Biochemist: The target is a nuclear transport factor 2 family protein from Microbacterium, possibly a single domain, and the binder is a nanobody, numbered sequentially.

Target: MRSEHLRFTCWVPHAGGCLETVPMDQVLHRLFAAENDRDWETLTALLDPAVTWFLVSGATTVIRGRDDYVSRLQAAYEGRPAARFRVERFRETGHGRTMCELVDDVGRVSVEVFDVRDGLLVTEWEFPFGSRDA

Starting nanobody: QVQLVESGGGLVQAGGSLRLSCTASGRIDSFYAMAWFRQAPGKEREFLATVNLGNGRTYYMDSVKGRFTISRDKGKNTVYLQMDSLKPEDTAVYYCTAELGIGGALKYWGQGTQVTVSS

Computed backbone of the complex, before any changes:
């Protein structure tokens, strides 16, 4: 997915209306592109050493640390080089926090929250959220 | 925790058909997808097909589209892979997965079932 496509979404207008697409956080923009391109070197460089990923479902799975974060993604995409996801909607909520609706190539939907601090991803919460009808 | 048991593997002649089954235990809901992978000796594991349990949509790799059909048993945590027009290059261990999250970030694997296609 090209980075320009992530700049054209007006997720949630504020009280003054939505005059123009609000740009996505540059760390997230690069992170999503790296994941889709399987550029693990770039992706690793965008993660805090103590990054934490919460996958919140019936039970919460917690992935701690940069190495485990990257290993989980590598394992997820093993055997699926064509798998991709897109940002359907996002909102910058301030203080380095972004809310996203992500949709993958088989229609899985997650609502996710990302905390970026000092140019690095520090925390990700992923909430599986159903399926996108086609 | 999700546990998966595959069955239906075996030896079949080229041009033949085989039906694999995968039954999941534990908590599986409509947020999951179930998928089939295979791994031939000395090769990387490859994705074949998936079914989204929320909406029933299926997706296939081009290499098996038209020959393989993934389906599910509604009301049960069972998926099937119908394999038709089998070729010797389809010889592999076939794995079932149950997947959650974008890209299948949380993935449970079965033990695998051997499929051997003789020429």
């Amino acid at each position: 997915m090209r980075s320009e496509h992530l700049r054209f979404t007006c997720w949630v207008p504020h009280a003054g209306g939505c005059l123009e697409t609000v740009p996505m956080d540059q760390v997230l923009h690069r992170l999503f592109a790296a994941e889709n391109d399987r550029d693990w070197e770039t992706l690793t460089a965008l993660l805090d050493p103590a990054v934490t990923w919460f996958l919140v479902s019936g039970a919460t799975t917690v992935i701690r640390g940069r190495d485990d974060y990257v290993s989980r993604l590598q394992a997820a995409y093993e055997g699926r080089p064509a798998a991709r996801f897109r940002v359907e909607r996002f909102r910058e909520t301030g203080h380095g926090r972004t809310m996203c609706e992500l949709v993958d190539d088989v229609g899985r939907v997650s609502v996710e929250v990302f905390d970026v601090r000092d140019g690095l991803l520090v925390t990700e919460w992923e909430f599986p959220f159903g399926s996108r009808d086609a | 925790q999700v546990q998966l048991v595959e069955s239906g593997g075996g030896l079949v002649q080229a041009g033949g058909s085989l039906r694999l089954s995968c039954t999941a235990s534990g908590r599986i809901d409509s947020f999951y997808a179930m998928a089939w992978f295979r791994q031939a000796p000395g090769k990387e594991r490859e994705f074949l097909a998936t079914v989204n349990l929320g909406n029933g949509r299926t997706y296939y790799m081009d290499s098996v589209k038209g020959r393989f059909t993934i389906s599910r048993d509604k009301g049960k945590n069972t998926v099937y892979l119908q394999m038709d027009s089998l070729k010797p290059e389809d010889t592999a261990v076939y794995y079932c997965t149950a997947e959650l999250g974008i890209g299948g970030a949380l993935k449970y694997w079965g033990q695998g079932t051997q499929v051997t296609v003789s020429s």

How does it sit?

Structural biologist: Every structure and binding effect here is a computer prediction, not a measurement. CDR3 lies against the target's strands, with binder I102 among target F85, L102, V103, D104, V109 and S110, and binder E99 forming salt bridges with target R80 and R108. CDR1 covers target P128 to G130, CDR2 reaches target V106 and S131, and framework F37 and F47 meet target R80. The best design so far is our reference.

Biochemist: Rate G104I in CDR3: helps, hurts or neutral?

Structural biologist: It hurts badly, by prediction. The glycine only grazes target A76 and R108, and with isoleucine no reliable pose emerges. A branched side chain may be awkward in this loop.

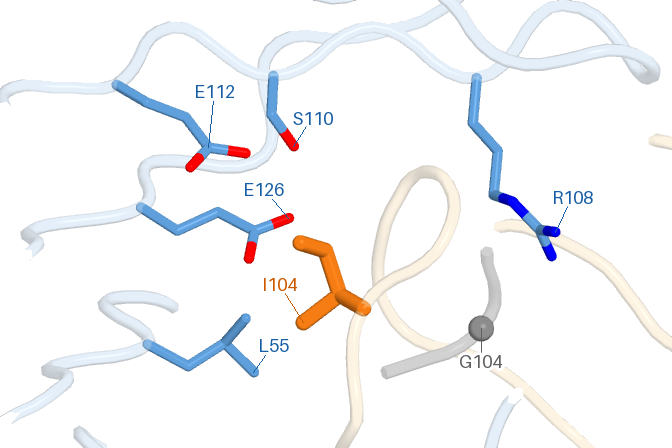
G104I laid onto the earlier pose, with the old side chain gray, the new one orange, and target residues including L55, R108 and E126 blue. The close-ups each come from a single predicted structure, whose polar contacts are dashed; only those that persist from model to model count as bonds in the text.

Biochemist: Does binding get better or worse with G54R in CDR2?

Structural biologist: Much worse, most likely. The glycine just brushes target S131, and the arginine variant cannot be placed with confidence. Perhaps the loop needs glycine's backbone freedom.

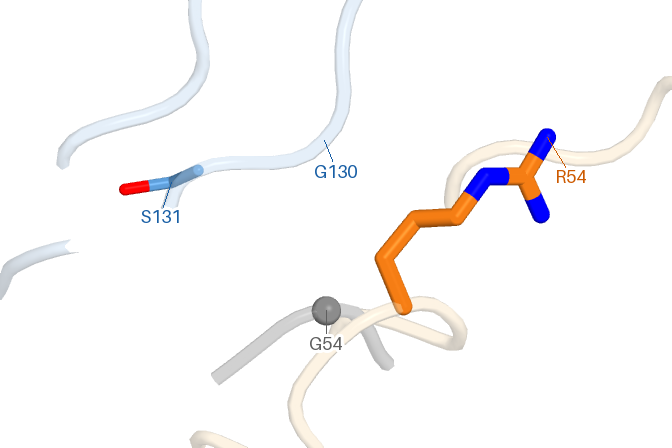
G54R with target G130 and S131.

Biochemist: Should G54N be considered a downgrade from the reference?

Structural biologist: Yes, a large predicted downgrade. Asparagine rests against target G130 and S131, so the added contact doesn't explain it. Both replacements are consistent with a backbone preference for glycine.

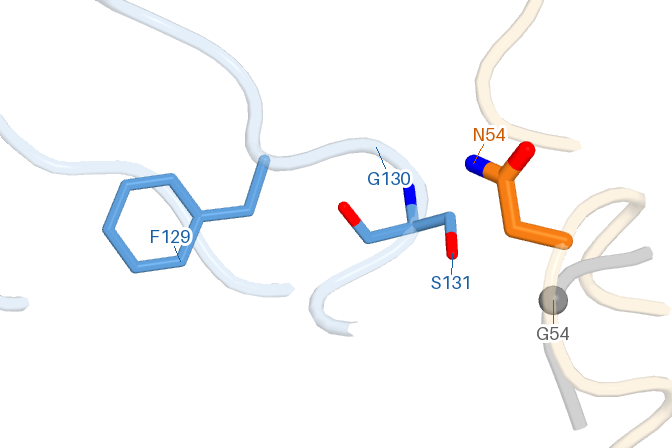
G54N with target F129, G130 and S131.

Biochemist: Does A105E in CDR3 improve recognition of the target?

Structural biologist: No, modeled recognition worsens sharply. Alanine sits against target W53, while glutamate yields no dependable pose. A longer, charged side chain probably suits that aromatic surface poorly.

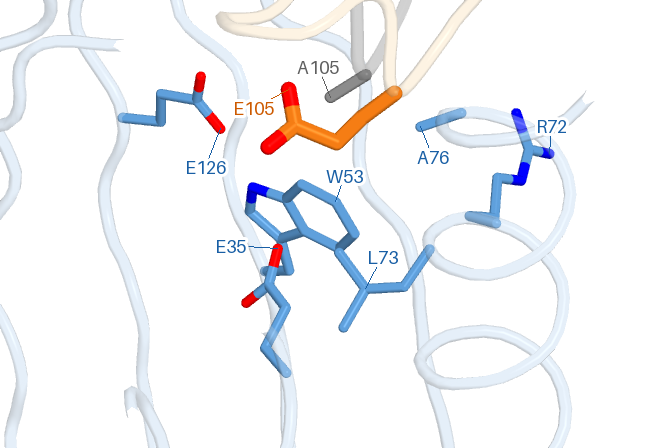
A105E with target residues including E35, W53 and E126.

Biochemist: Does G103D in CDR3 favor binding or disfavor it?

Structural biologist: The prediction strongly disfavors it. The glycine's backbone hydrogen-bonds to target D104, and the variant has no convincing placement. Aspartate would bring bulk and negative charge toward an acidic partner, a plausible cause.

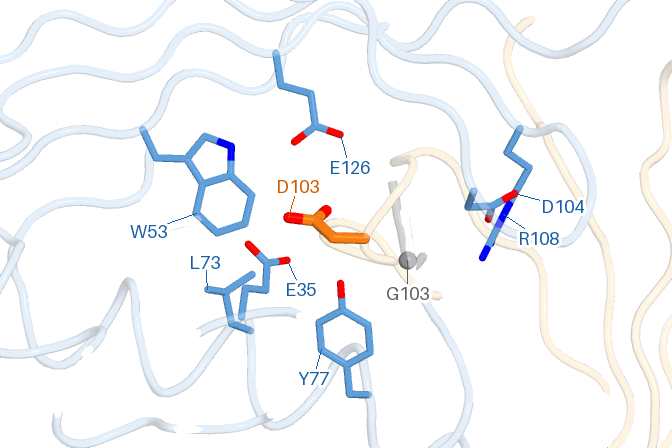
G103D with target residues including W53, D104 and E126.

Biochemist: How do you rate G101N, also in CDR3?

Structural biologist: It is predicted to hurt greatly. This glycine makes a backbone hydrogen bond to target R108, and with asparagine the pose becomes uncertain. So close an approach may leave no room for a side chain.

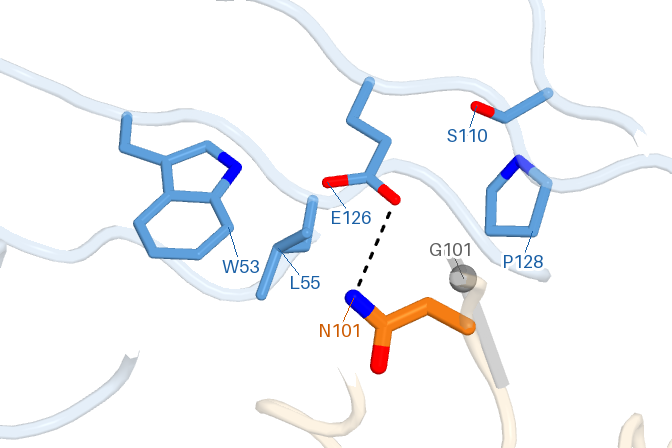
G101N with target residues including L55, S110 and P128.

Biochemist: Is binding better or worse with E99D?

Structural biologist: Far worse, the model suggests. The salt bridges to target R80 and R108 give way to a pose that can't be trusted. Aspartate keeps the charge but is one carbon shorter, so reach seems to matter.

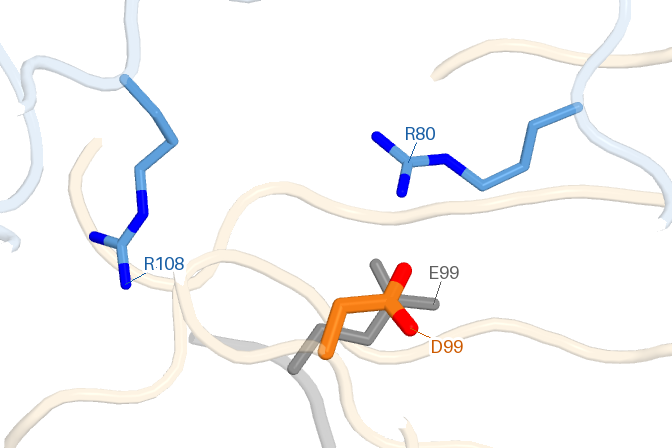
E99D with target R80 and R108.

Biochemist: Is G104F a downgrade?

Structural biologist: Yes, a steep one in the prediction. Like the glycine, the ring makes only glancing contact, now with target A76 and Y77. Binder E99 loses its salt bridge to target R108, binder F31 leaves target F129, and binder N55 loses its hydrogen bond to the target's R132 backbone. The ring appears to shift the binder for little return.

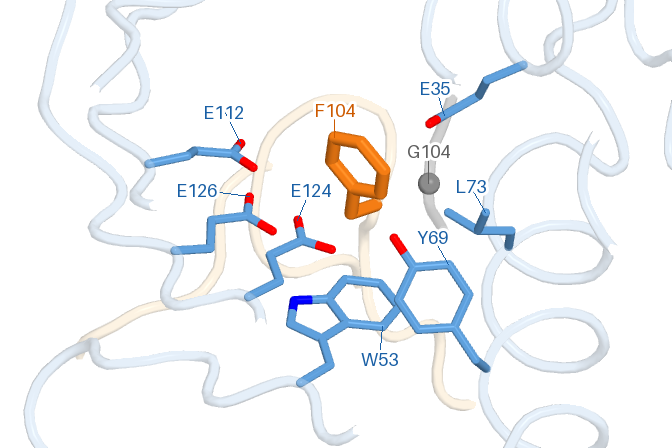
G104F, with the old binder laid onto the new pose, among target residues including W53, Y69 and L73.

Biochemist: Does G104V improve recognition?

Structural biologist: No, computed recognition falls a long way. Valine presses on target A76 and binder I102 gains target R108, but the backbone hydrogen bond from binder G103 to target D104 disappears. Even a small branched group may distort the loop.

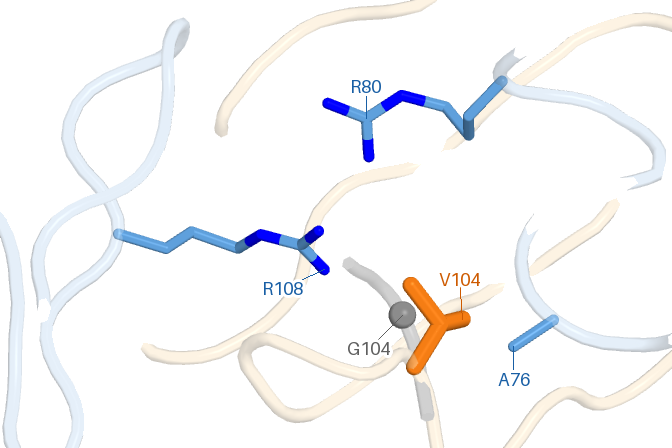
G104V with target A76, R80 and R108.

Biochemist: Does I102F favor binding?

Structural biologist: It is expected to disfavor it heavily. Phenylalanine keeps isoleucine's partners and its backbone hydrogen bond to target E126, and adds target R108. Binder Y32 gains contacts too, but binder F31 leaves target F129 and G130, and binder N52 loses its hydrogen bond to the target's V106 backbone. The larger ring may be accommodated at the other loops' expense.

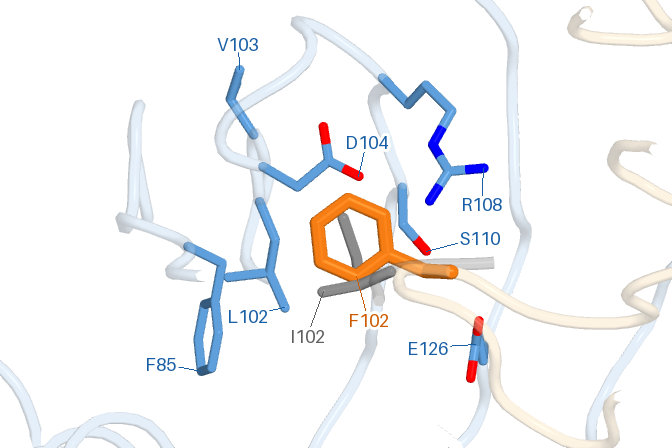
I102F with target residues including F85, L102 and R108.

Biochemist: What is your rating for I102N?

Structural biologist: It hurts severely in the model. Isoleucine's extensive packing is replaced by no credible pose. The site seems to want both a nonpolar side chain and roughly isoleucine's shape.

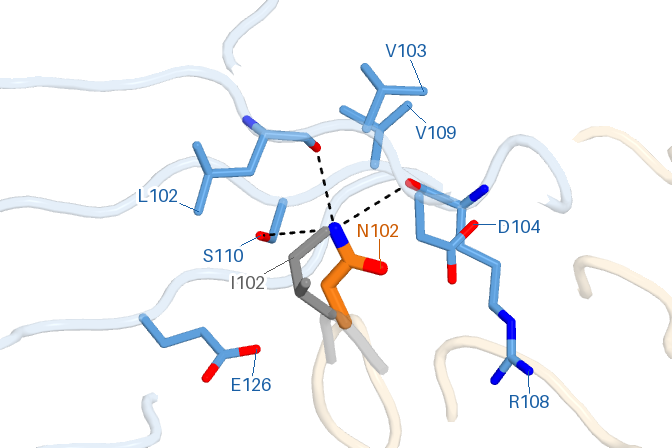
I102N with target residues including L102, V103 and V109.

Biochemist: Does binding get better or worse with F31N in CDR1?

Structural biologist: Better, most likely, and this becomes the reference. Phenylalanine lies on target P128, F129 and G130. Asparagine still touches the first two and hydrogen-bonds to the backbone of target P128 and G130, which a phenyl ring cannot do. That probably outweighs the lost hydrogen bonds from binder N52 and N55 to target S131 and R132. Binder R57 also gains target D133.

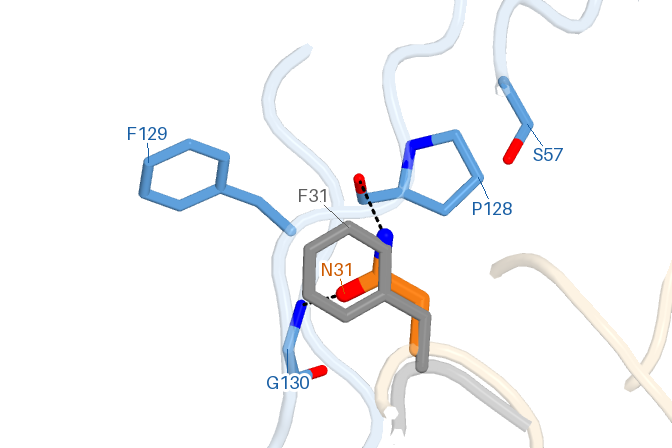
F31N with target S57, P128, F129 and G130.

Biochemist: Is G104R a downgrade from this reference?

Structural biologist: No, essentially a lateral move by prediction, so it isn't kept. Where glycine barely makes contact, arginine lies against target A76 and R80, though near the like charges of target R80 and R108. Binder N31 loses its hydrogen bond to target P128, while binder A33 and N52 gain target R108. Gains and costs may cancel. Arginine's flexibility could explain why it fares differently from the hydrophobic replacements, although this variant also carries F31N.

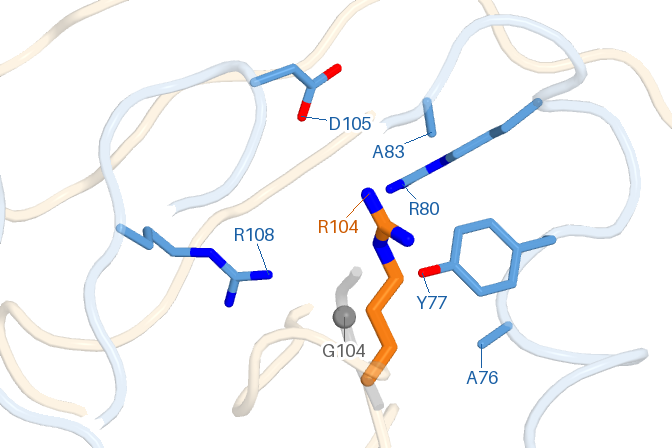
G104R with target residues including A76, R80 and R108.

Biochemist: Does N52F in CDR2 improve recognition?

Structural biologist: Yes, predicted recognition improves, and it joins F31N in the reference. Asparagine hydrogen-bonds to the target's V106 backbone and touches target S131. Phenylalanine gives up that bond but spans target V106, R108, G130 and S131, and the broader packing likely pays for it. Binder N31 also trades its hydrogen bond with target G130 for one with target S57.

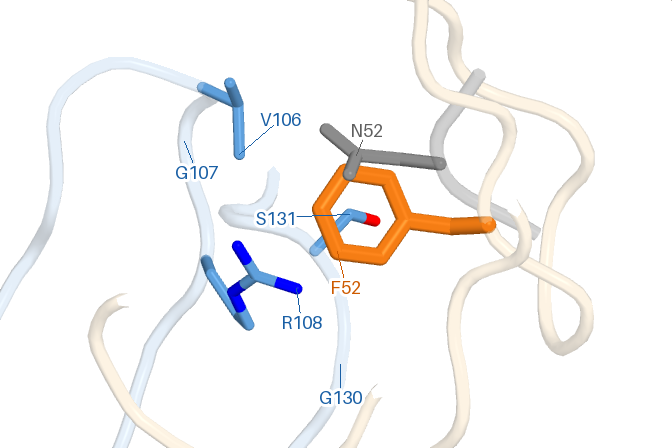
N52F with target residues including V106, R108 and S131.

Biochemist: Does Y59L in CDR2 favor binding or disfavor it?

Structural biologist: It disfavors it markedly, according to the prediction. Leucine touches target V106 just as tyrosine does, so the local contact offers no explanation. Binder D29 loses its hydrogen bonds to target S57 and G58, and binder N31 its bond to target S57. Tyrosine may help set the binder's overall angle.

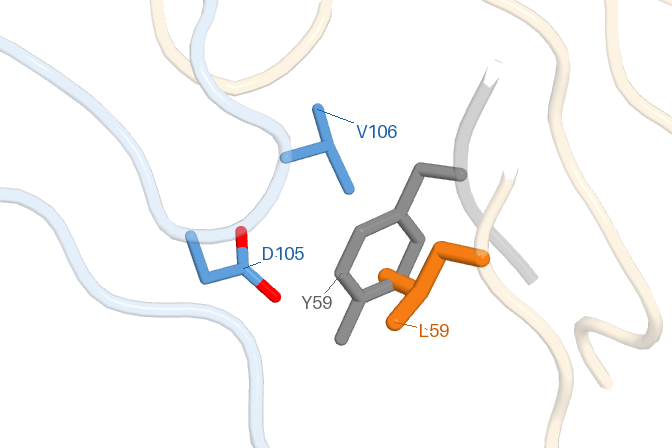
Y59L with target D105 and V106.

Biochemist: Which design is best overall?

Structural biologist: The one carrying F31N and N52F, predicted to bind far better than the start, with a confidently modeled interface.

Final nanobody: QVQLVESGGGLVQAGGSLRLSCTASGRIDSNYAMAWFRQAPGKEREFLATVFLGNGRTYYMDSVKGRFTISRDKGKNTVYLQMDSLKPEDTAVYYCTAELGIGGALKYWGQGTQVTVSS

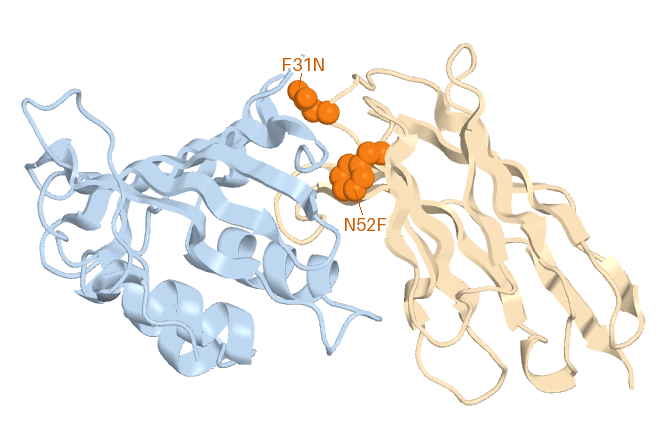
The final complex, with the target pale blue, the binder pale orange and the side chains that differ from the start as orange spheres.

Biochemist: So what does this target want from a binder?

Structural biologist: The predictions favor keeping the CDR3 core: isoleucine at 102 against the target's strands, glycines at 101 and 103 for close backbone hydrogen bonds, a small alanine at 105 against target W53, and glutamate at 99 to reach target R108. Around that, they favor asparagine at binder 31 for hydrogen bonds to target S57 and P128, phenylalanine at 52 across target V106 and R108, and tyrosine at 59.

They argue against replacing the binder's glycines at 54, 101 and 103, putting bulky or branched hydrophobic residues at 104, shortening E99, introducing an acid at 103 or 105, or making 102 larger or polar. Extra contact at one position is not enough, and it can come at the cost of hydrogen bonds elsewhere.